Substitutions in a minibinder against an SMI1/KNR4 family protein

The starting design was a 69-residue minibinder that sat against its target, an SMI1/KNR4 family protein from Actinomycetes, mainly through its first two strands and its third helix. All structures and binding outcomes described here were computed, and none was measured.

Target sequence: MADQLSLTGVPALGAVSVDLLDAYRFEDGEGFPPSYRRLVSRAGFCRLFGLWLVYPPARDGYADGWQHRAAHLTDRFRATYQDGQAEGFDWMVEPDGDWPVARRLVVFAFSENGDALLWDPSTRTDGELAVWCSTGLDALTLLGSSLTDALPRVRELSGPFAERAPADLECLTPARTDG

Starting binder sequence: MRRYRLLIQIGDEIIEFRLDDEDFDNEDEVVDEIAEEVFERLEELGDDDVARKAFRKLLSIDNWFDAYR

Structure prediction before any mutation:
Amino acid sequence: MADQLSLTGVPALGAVSVDLLDAYRFEDGEGFPPSYRRLVSRAGFCRLFGLWLVYPPARDGYADGWQHRAAHLTDRFRATYQDGQAEGFDWMVEPDGDWPVARRLVVFAFSENGDALLWDPSTRTDGELAVWCSTGLDALTLLGSSLTDALPRVRELSGPFAERAPADLECLTPARTDG
Amino acid sequence: MRRYRLLIQIGDEIIEFRLDDEDFDNEDEVVDEIAEEVFERLEELGDDDVARKAFRKLLSIDNWFDAYR
């Protein structure tokens, strides 16, 4: 049985868009990975291991969402990597990646110290997608074939942030777009 | 006014910088202030590996600003 993450706080589930959670489709015609669906359905917008902001599908009026903040982060990630490829900055895709991988990755979480967690949408297996980390948008590390498989590595990457966190998941109030 | 956290690990310590929308209008000055505080803490520690990791985070701090802008 996959370990169930501890949780603290009151989930802002009213800000989660159940419609988008159910209706969203990647190019392969399949929806969000089950591991992600379970996490955001339980915690909403949350901090994982004291460090990583995880963006659920959000209702209109909320900035902290998959189709808002995470989509913006994907755009920034892709622009940064496009520039890096043009400049020949090959370390940006090391140790595990390459430029084709970088072009496919989509952000679903971002750390409060500038790192990204991303899916490779071309890696669907049993509904799950491979999880990558980009440290400072300046490296690519493969963490696992699913979020569940990647969790030990994500916890390890979180280091002292995880040790000081009051729980594995801290429920957060998502920012509104109007202040 | 929205509020943001930027976390930088320095050895066993975590420095939390609390920022707001006005800080995004003054990014260059805020980055200089963050760098100064980080360097002061690093000088007190005198650990080359810790300093190198913190310096790499400072070099990527603009990605953090872009994430929240």

On the binder's first strand, L7 made a backbone-to-backbone hydrogen bond with target E112, while R5 formed a salt bridge with the same glutamate. Binder L7, Q9 and I14 gathered around target F161. Along the third helix, binder K57 paired with target D115, S60 and N63 lay against target G136 and L137 respectively, D66 paired with target R76, and A67 rested on target F110.

The first mutant, R5Y/K57Q, scored below the starting design. It removed the positive charges that had paired with target E112 and D115, along with a lysine side chain that had hydrogen-bonded to target N113. The mutant could not be placed reliably on the target, so its new contacts were unknown. Losing either salt bridge could have contributed.

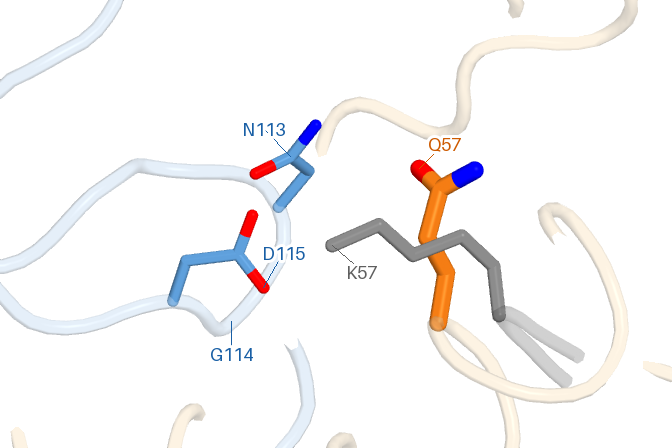
Binder K57Q beside target N113, G114 and D115, with the old side chain in gray, the new one in orange and target residues in blue. Here and below, any dashes link polar atoms that lie close in one sampled model; a bond that most other predictions lack is treated as absent in the text.

A67G/Y68M produced a large predicted gain. Binder Y68 had only grazed the target, whereas M68 lay against target F110, taking over that contact from A67, and added a backbone hydrogen bond to target R69. G67 kept its own backbone bond to that arginine, and the binder's terminal R69 gained one too. A flexible, nonpolar methionine beside a tiny glycine may have let the helix end settle more closely, though neither substitution was tested alone. This mutant became the current lead.

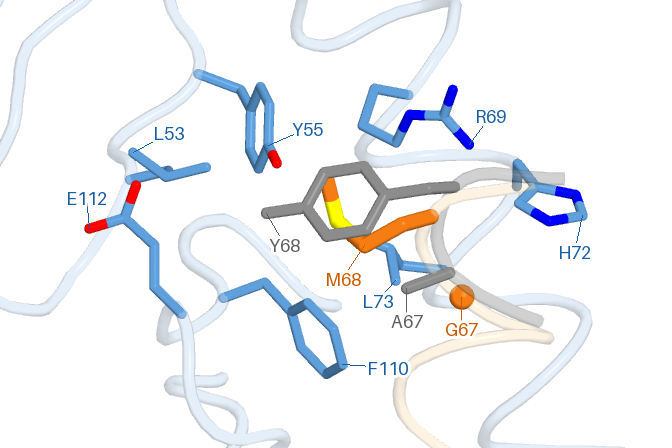
Binder A67G/Y68M among target residues including R69, H72 and F110.

With R5K/W64S, computed binding went down sharply. In the current lead, binder R5 lay against target R47 and E112 while keeping its salt bridge, and W64 rested on target E112 and G114. No dependable arrangement emerged for the mutant. Lysine keeps the charge but lacks arginine's broad guanidinium group, and serine cannot fill the space of an indole ring, so either change could have been costly.

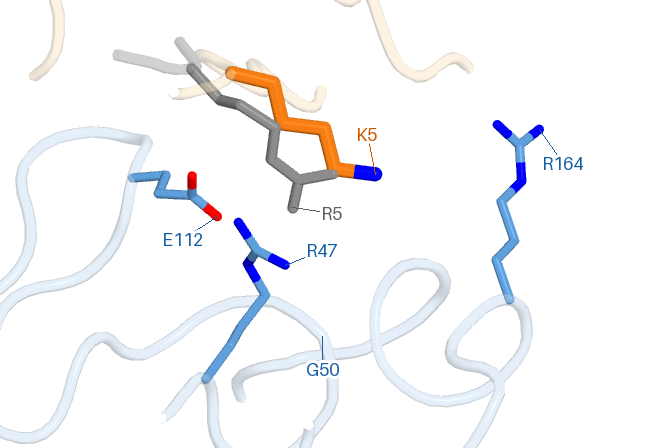
Binder R5K near target R47, G50, E112 and R164.

R5E/L7M was predicted to destabilize the complex greatly. Both binder positions made backbone hydrogen bonds to target E112 afterward, but neither packed against it any longer, and the salt bridge was gone. The binder shifted, picking up a salt bridge between its R52 and target D138 while losing the bond from M68 to target R69. Placing a negative charge beside target E112 was a plausible cause, although the methionine may have shared the blame.

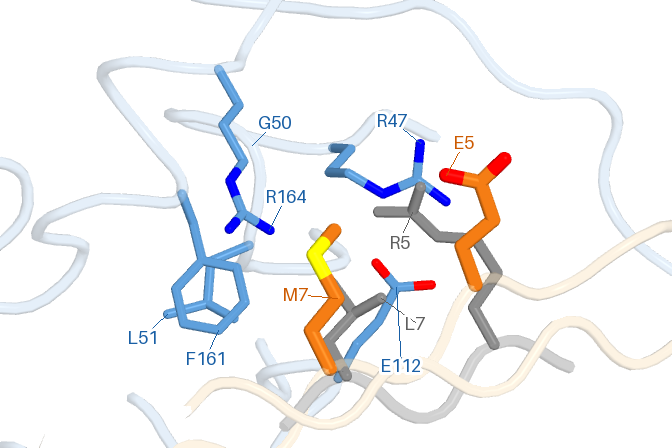
Binder R5E/L7M with target residues including R47, E112 and F161.

Q9M/I14Y scored about level with the current lead and was not kept. Binder M9 covered target P160 and F161 as glutamine had, and Y14 retained target F161 and R164 while giving up P160. This patch appeared to accept quite different side chains.

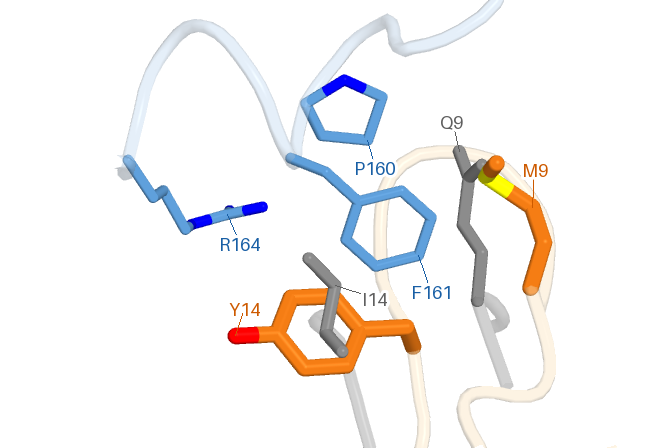
Binder Q9M/I14Y beside target P160, F161 and R164.

K57Q alone left computed binding essentially unchanged. In the current lead, binder K57 no longer held a consistent contact, and glutamine merely brushed target N113. This hinted that R5Y had caused the first mutant's loss, although the two mutants had different parents.

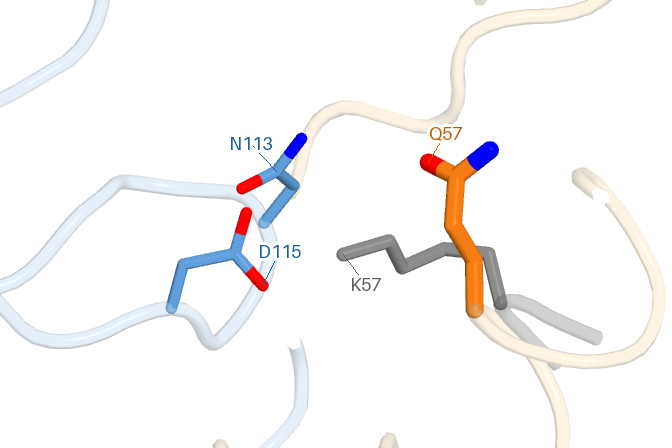
Binder K57Q near target N113 and D115.

The modelled interface deteriorated severely with L7H. Histidine kept the backbone bond to target E112 and still touched E112 and F161, and the only contact lost was between binder R5 and target R47. The contacts therefore explained little of so large a drop. One possibility is that a polar ring fitted poorly where leucine had offered a nonpolar surface to the phenylalanine.

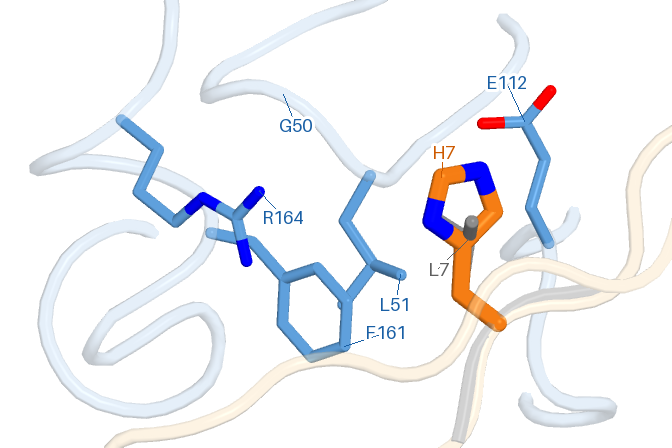
Binder L7H among target G50, L51, E112, F161 and R164.

R2M/D66T brought neither a predicted gain nor a loss. The salt bridges from binder R2 to target D64 and from binder D66 to target R76 disappeared, though T66 made backbone hydrogen bonds to target H72 and R76. The binder moved, bringing its Y4 onto target D64 and drawing Q9 off target P160 and F161. New contacts may have offset the old ones, and the current lead stayed in place.

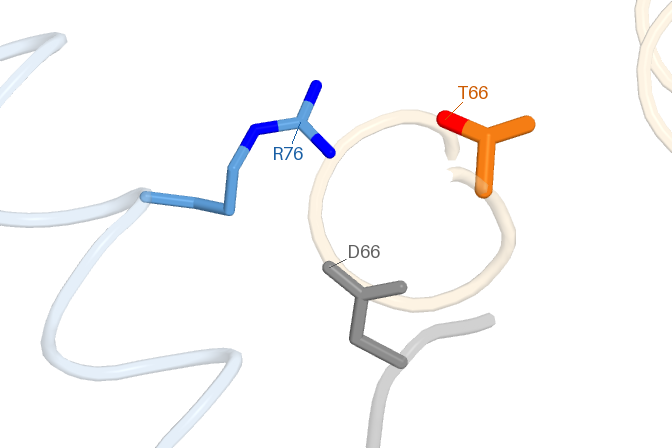
Binder D66T beside target R76, with the old binder overlaid on the new pose.

S60N was predicted to stabilize the complex. In the current lead, binder S60 scarcely reached target G136, whereas the longer asparagine sat against it. Glycine leaves the backbone of a loop accessible, and a neutral amide with a little more reach probably suited that surface. The substitution was carried forward.

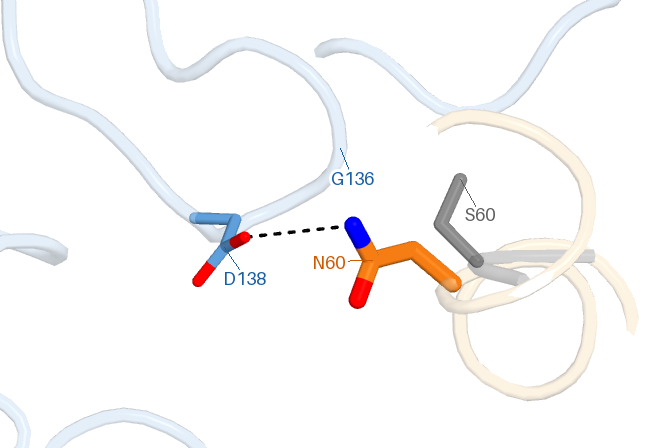
Binder S60N near target G136 and D138.

Computed binding held steady with Q9L/N63Q, which was set aside. Binder L9 met target P160 and F161 as before, another sign of tolerance there. Q63 stayed against target L137 but hydrogen-bonded to target T80 instead of the G136 backbone, apparently an even exchange.

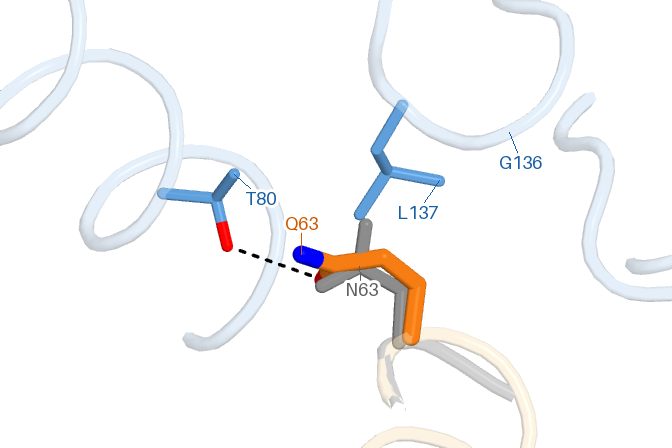
Binder N63Q beside target T80, G136 and L137.

L42V/D49E scored above the current lead and replaced it. Neither binder position, 42 in the second helix or 49 in the third, had a lasting contact with the target before or after, so contacts did not explain the gain. An effect on the binder's own packing or helix stability was conceivable, but could not be assigned to either substitution.

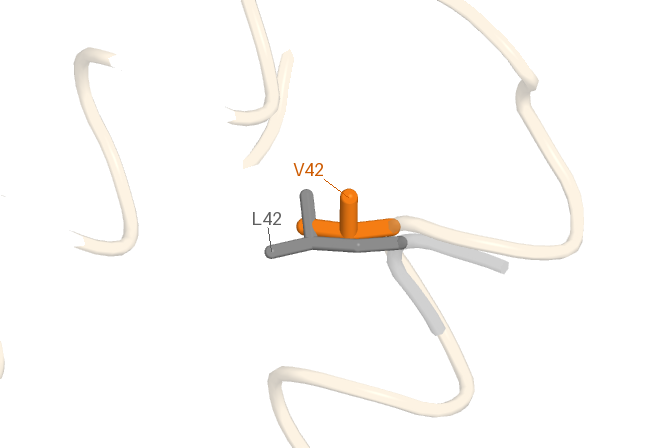
Binder L42V, with no target residue close enough to be drawn.

N60D gave a predicted loss. Aspartate still lay against target G136 and is nearly the same shape as asparagine, so charge was the likelier cause. A carboxylate may have been unwelcome near target D138 and the loop's backbone carbonyls. That reading fitted all the residues tried here: serine was short, aspartate had reach but carried a charge, and asparagine had reach without one.

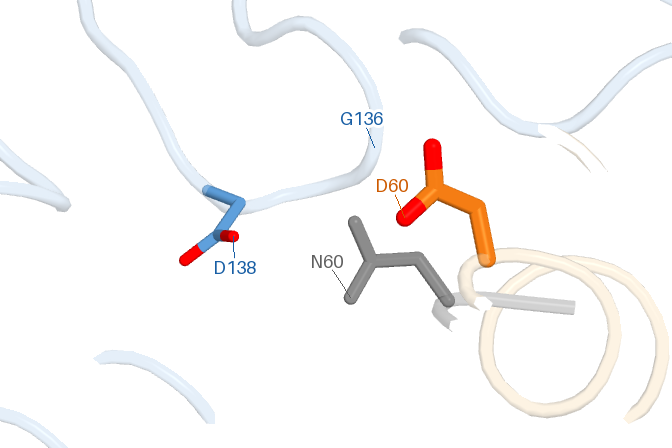
Binder N60D near target G136 and D138.

D12K/K57Q made no appreciable difference to predicted binding. Binder position 12 had no regular partner in either form. K57, which in the current lead again engaged target N113 and D115, gave way to a glutamine with only glancing contacts. Binder N63 also lost its bond to target G136, but N60 gained hydrogen bonds to the backbone of target N113 and G114, perhaps compensating.

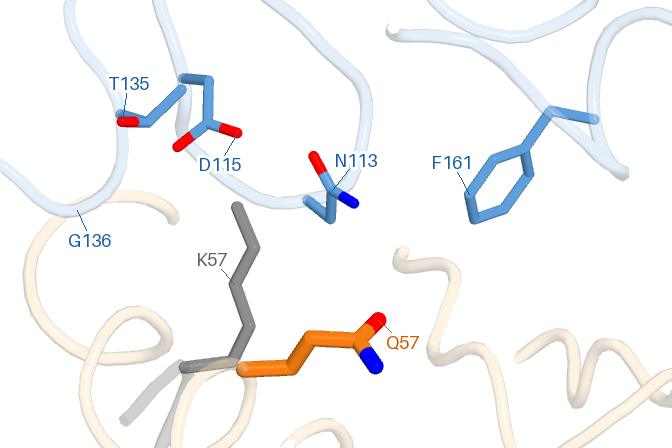
Binder K57Q with target N113, D115, T135, G136 and F161.

I10V/K53N scored on a par with the current lead. Neither binder position engaged the target consistently, with the old side chains or the new. Binder R5 lost its contact with target R47 at no evident cost, which made that same loss a poor explanation for the L7H result.

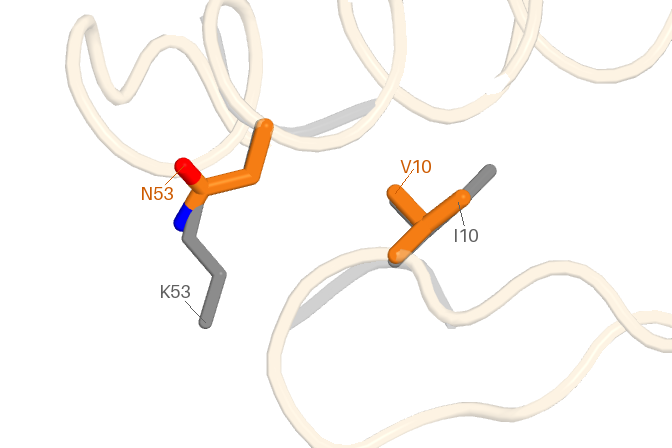
Binder I10V/K53N, with no target residue close enough to be drawn.

D12K by itself left computed binding where it was. Neither aspartate nor lysine in this binder loop found a persistent partner on the target, which probably explained why reversing the charge mattered so little.

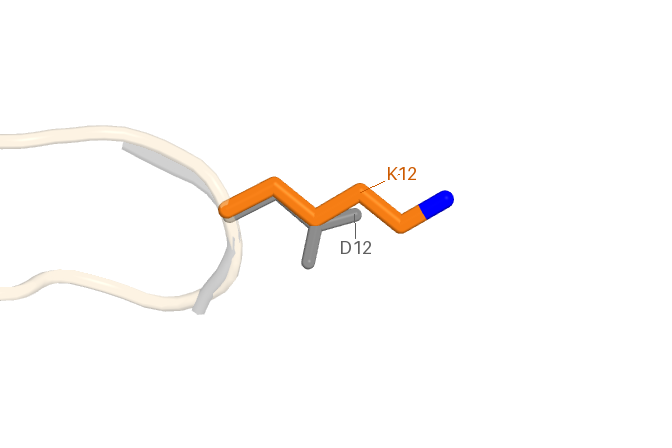
Binder D12K, with no target residue close enough to be drawn.

The best design overall carried L42V/D49E/S60N/A67G/Y68M. It scored far above the starting design, and its interface was predicted with confidence.

Final binder sequence: MRRYRLLIQIGDEIIEFRLDDEDFDNEDEVVDEIAEEVFERVEELGDDEVARKAFRKLLNIDNWFDGMR

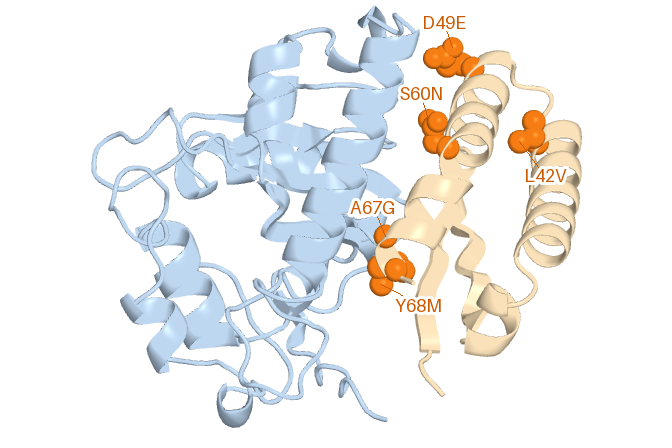
The whole final complex, with the target in pale blue, the binder in pale orange and the side chains that differ from the start as orange spheres.

For this target, the predictions favor a binder strand that pairs with the backbone of target E112, with arginine at binder position 5 for the salt bridge and a nonpolar leucine at 7 against target F161. Along the binder's third helix, they favor a neutral asparagine at 60 against target G136, a bulky tryptophan at 64 by target N113 and G114, and glycine with methionine at 67 and 68, bonding through the backbone to target R69 while the methionine covers target F110. Valine at binder position 42 with glutamate at 49 is also favored, for unclear reasons. Of these preferences, only those at 7 and 60 rest on single substitutions.

Binder positions 9, 12, 14, 57 and 63 appear more permissive. The predictions argue against histidine at 7 and a negative charge at 60, and they call for caution in replacing R5 or W64, since every mutant that did so scored lower, though always alongside another substitution.